# Substitutions in a minibinder against bacterial ferredoxin

The binder covers a patch of bacterial ferredoxin formed by two cysteine-containing loops and the helical turns beside them. The surface mixes nonpolar side chains with polar ones and exposed backbone groups. The binder is a helical miniprotein of 78 residues.

Target sequence: MADKTKRLPDNVAGKYYVDEGCIGCNLCVNTAPTVFAMNADEKAYVKKQPEPGELQDVQAALESCPVSAIGDDGT

Starting binder sequence: SESEEQAAIEEEIKDADEEELNLMLKATKGAGEEIIRLADEGLISDEELKAAARDLRITTKAILKVLQRVKAEKAAAG

This is the structural model for those sequences.
């Protein structure tokens, strides 16, 4: 489970975030490209909090992350 | 180098279909969970954790690149 106290600084504030455990595999950006992006350190981050139509892809990204670095308890 | 290792895996799996590639992604989830468990239990060193995470990153990127190509070919075909 992701740790909101270790969330990466690039995340837009909100429910969803990527923490420091991210390994840079691009899976979440591939799964939910309107919500996740890669930073200069090859870590993923939430570039935009999801709208209702984007939630299915965001949940799929959260569940698929090999290191469970995506959290939904950021607020 | 990571890019050479990634390219070798891409070549190895180049003929996989979308179903097989999705199964490989599911396997990366299982491998990731195991690596985290071993680290939490103190059964692997920090250096071993970093090496395993590196390998997982490379493998996952290779699978995704082939999957993106397969999806693009399918979309173009119609």
């Amino acid at each position: 489970m992701a740790d909101k106290t270790k969330r990466l600084p690039d995340n837009v504030a909100g429910k969803y975030y990527v923490d420091e455990g991210c390994i840079g595999c691009n899976l979440c950006v591939n799964t939910a490209p309107t919500v996740f992006a890669m930073n200069a350190d090859e870590k993923a981050y939430v570039k935009k909090q999801p709208e209702p139509g984007e939630l299915q892809d965001v949940q799929a990204a959260l569940e698929s992350c090999p290191v469970s670095a995506i959290g939904d308890d950021g607020t | 180098s990571e890019s050479e290792e990634q390219a070798a895996i891409e070549e190895e799996i180049k003929d996989a279909d979308e179903e097989e590639l999705n199964l490989m992604l599911k396997a990366t989830k299982g491998a990731g969970e195991e690596i985290i468990r071993l680290a939490d239990e103190g059964l692997i060193s920090d250096e071993e954790l970093k090496a395993a995470a590196r390998d997982l990153r490379i493998t996952t990127k290779a699978i995704l690149k082939v999957l993106q190509r397969v999806k693009a070919e399918k979309a173009a075909a119609g």

All structures here are models, and the changes in binding are computed estimates that no experiment has tested.

In the starting model, binder helix 2 places L25 against target L27, K29 at the target stretch from E63 to S68, and I36 against target V67. From binder helix 3, L56 spans target I23 and P66, while R57, T60, K61 and L64 follow the target stretch from I23 to L27.

Each mutant is compared with the parent sequence, meaning the best design up to that point. Substitutions are always in the binder and are carried forward only where stated.

Mutant 1. K61R replaces a helix 3 lysine that rests on target C25 and forms a salt bridge with target E42. The predicted consequence for complex formation is little or no difference. Arginine keeps both interactions and adds a hydrogen bond to the backbone of target G24. One long, positive side chain seems to stand in for the other, with no evident benefit from the extra bond.

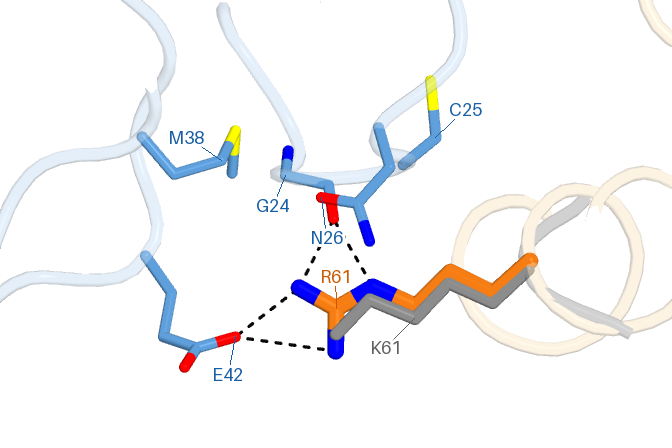
K61R beside target G24, C25 and E42, with the old side chain in gray, the new one in orange and target residues in blue. The close-ups each come from a single predicted structure, whose polar contacts are dashed; a bond that most other predictions lack is treated as absent in the text.

Mutant 2. K29W changes the helix 2 lysine that hydrogen-bonds to target S68 and to the backbone of target E63 and C65. In this model, the substitution appears to leave the binder worse at binding the target. No reliable bound arrangement emerges. A rigid indole probably cannot reproduce the bonds made by the amino group at the tip of a flexible lysine.

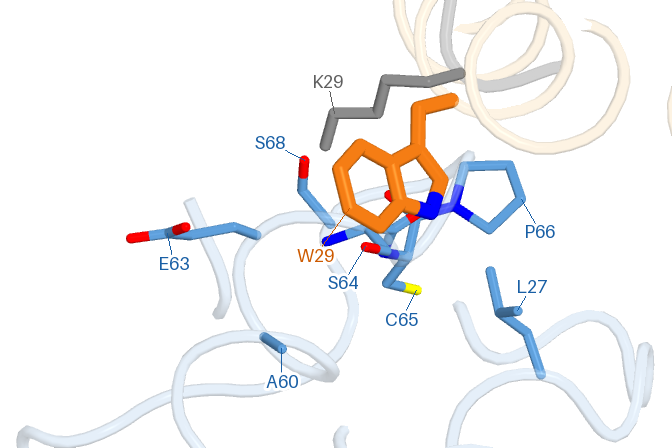
K29W laid onto the parent's pose, near target E63, C65 and S68.

Mutant 3. L64P puts proline in place of a helix 3 leucine that lies against target N26 and L27. It is predicted to weaken binding. The mutant cannot be placed on the target with confidence. Proline lacks the backbone amide hydrogen that a helix needs, so it may distort this part of the binding face.

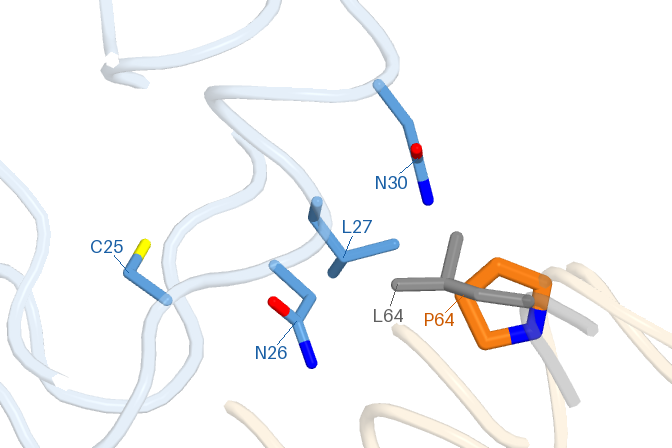
L64P with target N26, L27 and N30.

Mutant 4. L64F exchanges the same leucine, next to target N26 and L27, for an aromatic residue. The calculation places it below the parent sequence. Its position on the target is uncertain. Phenylalanine is also hydrophobic, which suggests that the difficulty lies in the size or shape of the ring.

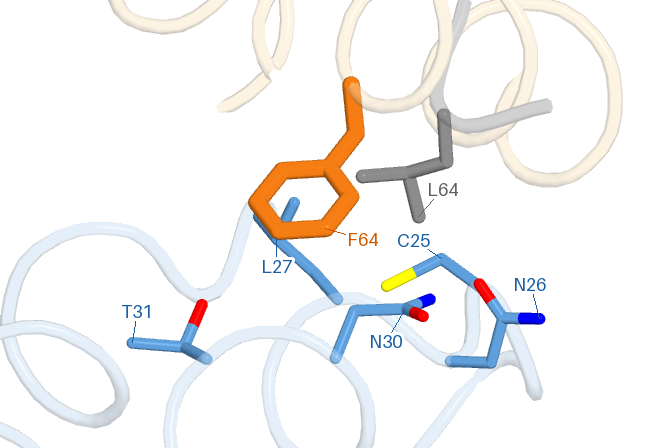
L64F near target N26, L27, N30 and T31.

Mutant 5. K61Y puts tyrosine where lysine touches target C25 and pairs with target E42. The variant shows poorer predicted binding. The modelled complex is too uncertain for contacts to be assigned. Since arginine is tolerated here, the position may prefer a flexible, positive side chain to a neutral ring.

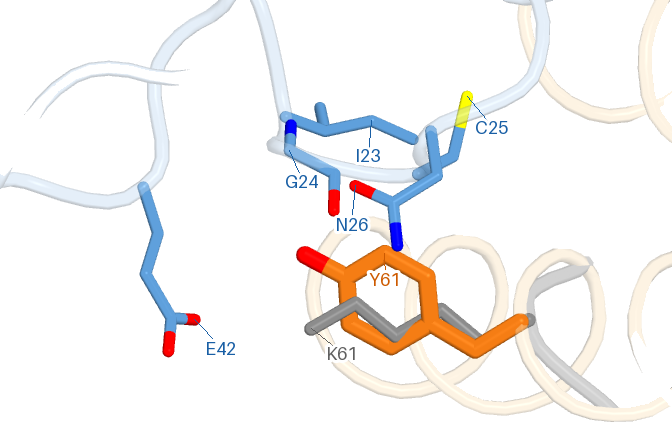
K61Y superimposed on the parent's pose, with target C25 and E42.

Mutant 6. K29M swaps the lysine bonded to target E63, C65 and S68 for an uncharged chain of similar reach. The computed effect on complex formation is a loss. No dependable binding geometry is found. Methionine is slender and flexible but cannot donate these hydrogen bonds, so the missing amino group is a plausible cause for both this result and that of K29W.

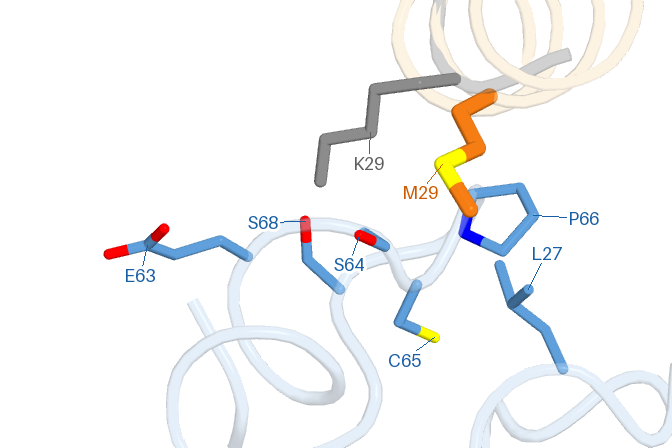
K29M laid onto the parent's pose, beside target E63, C65 and S68.

Mutant 7. L64T introduces a small, partly polar residue where leucine meets target N26 and L27. In the model, the binder appears about as good at binding as before. Threonine sits against target N30 instead. That contact may offset the ones given up, and the position seems to accommodate a smaller side chain more readily than a ring.

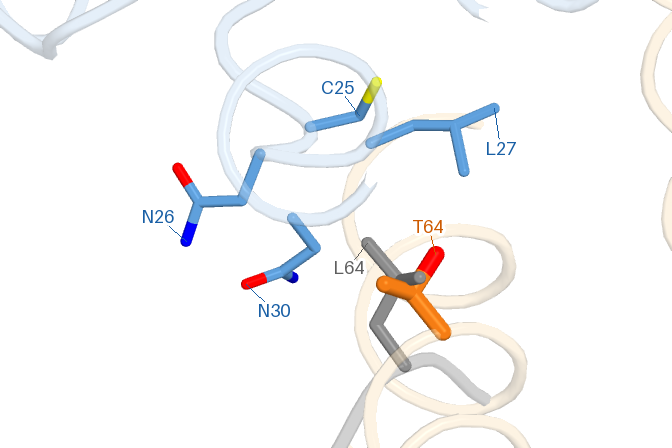
L64T alongside target N26, L27 and N30.

Mutant 8. A53K lengthens a helix 3 alanine that only grazes target I23. It is predicted to strengthen binding greatly, and the mutant becomes the parent sequence. Lysine now lies against I23, probably using its methylene groups to cover nonpolar surface that alanine cannot reach. The salt bridge between binder K61 and target E42 disappears, which suggests that this pairing is dispensable.

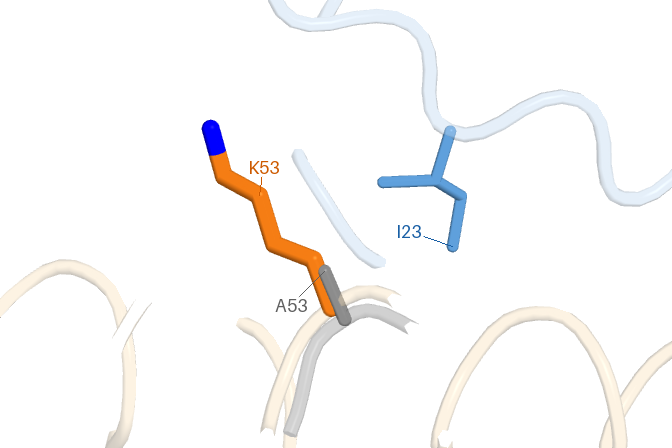
A53K next to target I23.

Mutant 9. T28W places a large aromatic group on helix 2, where threonine makes only glancing contact with target P66. The prediction ranks it below the parent sequence. Tryptophan finds no consistent partner on the target, and binder L25 loses its contact with target L27. The added bulk may disturb the seating of helix 2 while contributing nothing of its own.

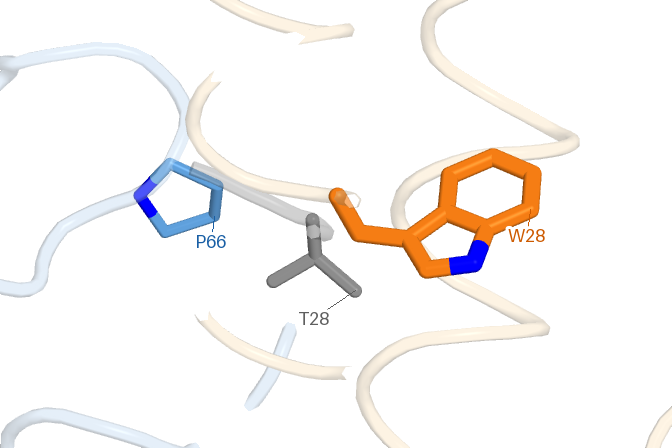
T28W with target P66.

Mutant 10. I36V shortens the helix 2 isoleucine that rests on target V67. The variant shows weaker binding in the model. Valine, one carbon smaller, scarcely reaches V67. Reduced nonpolar contact is a possible cause, although a single substitution cannot establish how much that contact matters.

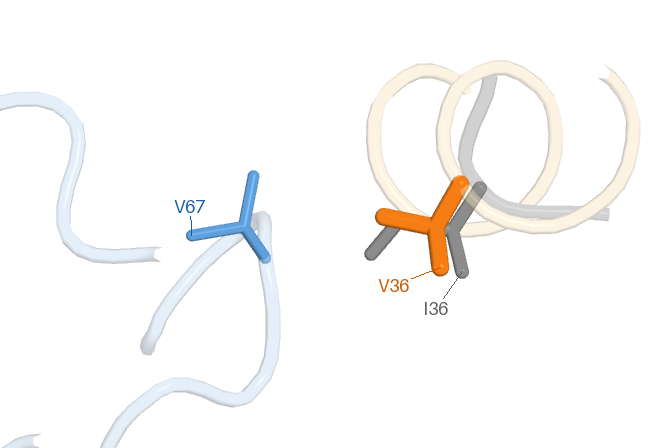
I36V beside target V67.

Mutant 11. T60L enlarges the helix 3 threonine that sits against target C25. The expected consequence for complex formation is a large loss. Leucine touches both C25 and target P66, but binder L25 leaves target L27, and binder K29 loses its hydrogen bonds to target S68 and the C65 backbone. The larger side chain probably acts as a wedge, holding helix 2 away from its partners.

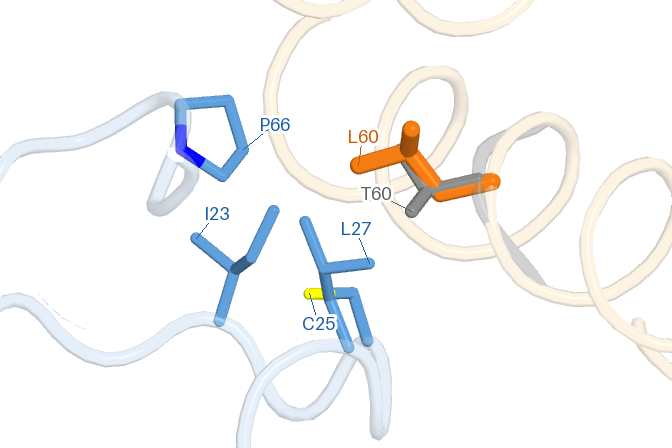
T60L among target I23, C25, L27 and P66.

Mutant 12. T60D puts a negative charge in place of the same threonine on target C25. In this model, it appears to leave the binder far worse at binding. No trustworthy bound structure results. Aspartate is close to threonine in size, so the likely cost is that of stripping water from a carboxylate in a tight, largely nonpolar spot.

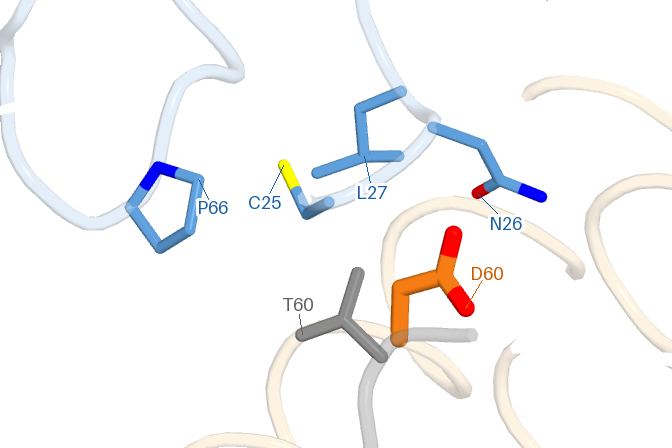
T60D near target C25, N26, L27 and P66.

Mutant 13. I36K replaces the isoleucine on target V67 with a long, charged residue. It leaves predicted binding essentially unchanged. Lysine makes no persistent target contact, and a hydrogen bond from binder R57 to the backbone of target I23 is lost. Contact with V67 therefore seems not to be essential, and the contacts do not explain why lysine is tolerated when valine is not.

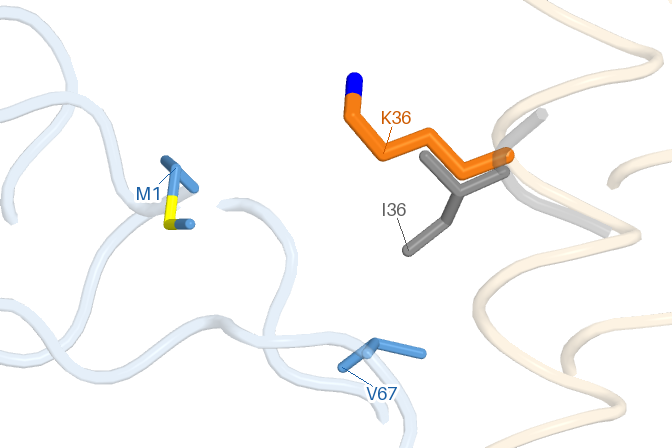
I36K with target M1 and V67.

Mutant 14. L64F is now made in the parent sequence carrying K53, again replacing the leucine against target N26 and L27. The calculation puts it far below that parent. As before, the binder has no well-defined placement. The same direction of effect in both backgrounds supports the inference that a phenyl ring fits poorly here.

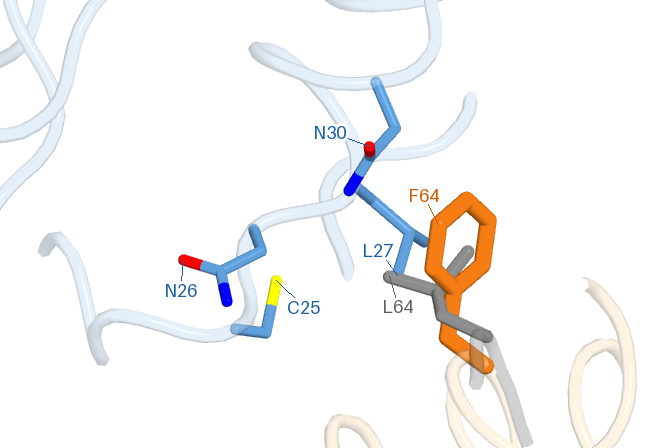
L64F in the K53 background, beside target N26, L27 and N30.

Mutant 15. L49D changes a helix 3 leucine that has no lasting contact with the target. The variant shows better predicted binding, and D49 joins K53 in the parent sequence. Aspartate makes no steady contact either, so the interface offers no direct explanation. Removing a possibly exposed leucine may help the binder itself, as might a charge pair with its own K53 one turn away, but both ideas are conjecture.

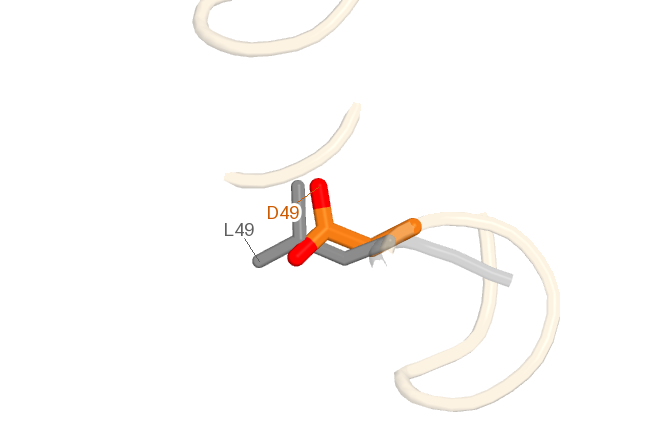
L49D on the binder, with no target residue near enough to be drawn.

Mutant 16. T60V replaces the hydroxyl of the threonine on target C25 with a methyl group. The computed result for complex formation is a gain, and V60 enters the parent sequence. Valine stays against C25, while binder L64 gains contact with target N30 and binder Q68 loses a hydrogen bond to that residue. Valine probably suits the site because it is nonpolar and keeps threonine's compact shape, avoiding both leucine's bulk and aspartate's charge.

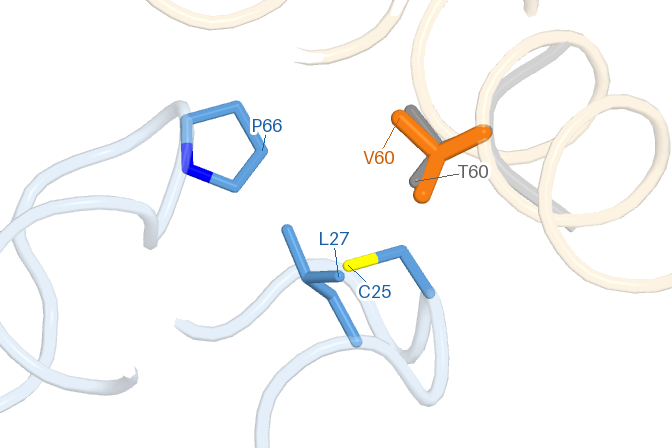
T60V with target C25, L27 and P66.

Mutant 17. K29V puts a short, branched residue in place of the lysine that bonds to target E63, C65 and S68. The modelled binder appears much worse at binding the target. Valine touches target S64 but makes none of those hydrogen bonds. Aromatic, flexible and small replacements all fare poorly, which points to a need for lysine's charged tip.

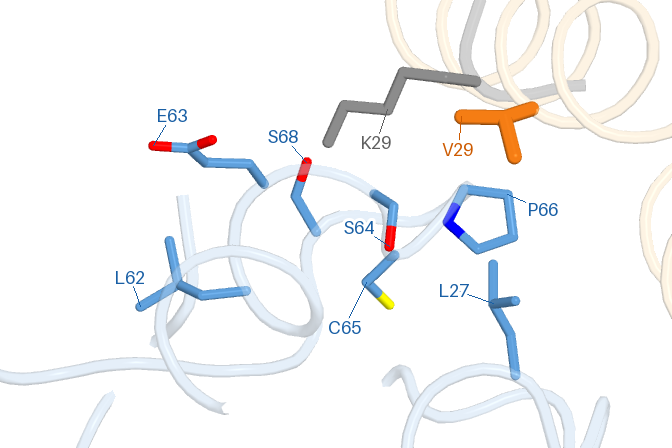
K29V near target E63, S64, C65 and S68.

Mutant 18. R57N shortens the helix 3 arginine that lies across target I23 and G24. It is expected to weaken binding. Asparagine still touches I23 and hydrogen-bonds to the backbone of target I23 and C25, but it no longer covers G24. These bonds apparently do not make up for the loss of arginine's reach or charge.

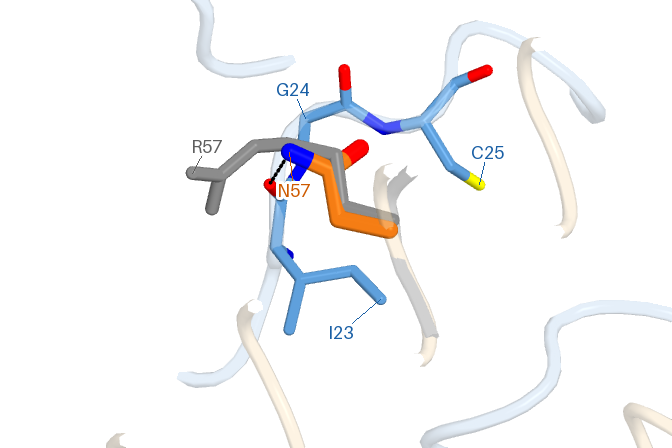
R57N beside target I23, G24 and C25.

Mutant 19. R57F substitutes an aromatic ring for the same arginine over target I23 and G24. The prediction places it far below the parent sequence. Phenylalanine contacts target I23, G24 and C25, and binder Q68 regains its hydrogen bond to target N30, so the contacts do not account for the drop. Both replacements at this position remove a positive charge, which may matter against an acidic target.

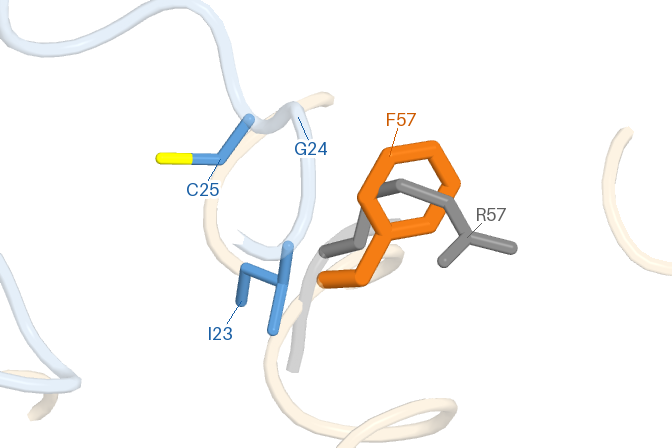
R57F with target I23, G24 and C25.

The best design overall is mutant 16, which carries L49D, A53K and T60V. Its predicted binding is far better than that of the starting sequence, and its interface is modelled with confidence.

Final binder sequence: SESEEQAAIEEEIKDADEEELNLMLKATKGAGEEIIRLADEGLISDEEDKAAKRDLRITVKAILKVLQRVKAEKAAAG

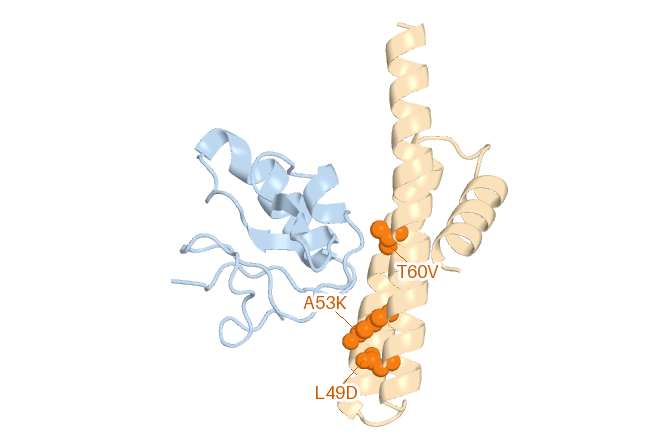
The whole final complex, with the target in pale blue, the binder in pale orange and the side chains that differ from the start as orange spheres.

The predictions favor a binder whose helix 3 fits closely along the target from I23 to N30. Long, positive side chains are preferred near target I23, with lysine at binder position 53 and arginine at 57. Position 60 does best with a compact, nonpolar valine against target C25. Position 61 accepts lysine or arginine, and position 64 accepts leucine or threonine. Away from the contact surface, aspartate is preferred to leucine at 49.

On helix 2, the predictions favor keeping K29 to donate hydrogen bonds to target S68 and the backbone of target E63 and C65. Binder position 36 takes isoleucine or lysine but does less well with valine. Binder L25 and L56 supply nonpolar contacts in both the starting and final models, although neither is varied.

The models disfavor aromatic residues at binder positions 28, 29, 57, 61 and 64, proline at 64, extra bulk or negative charge at 60, and neutral replacements for K29 or R57. Added contacts alone are a poor guide on this surface, where predicted binding seems to depend more on matching size and charge at each position.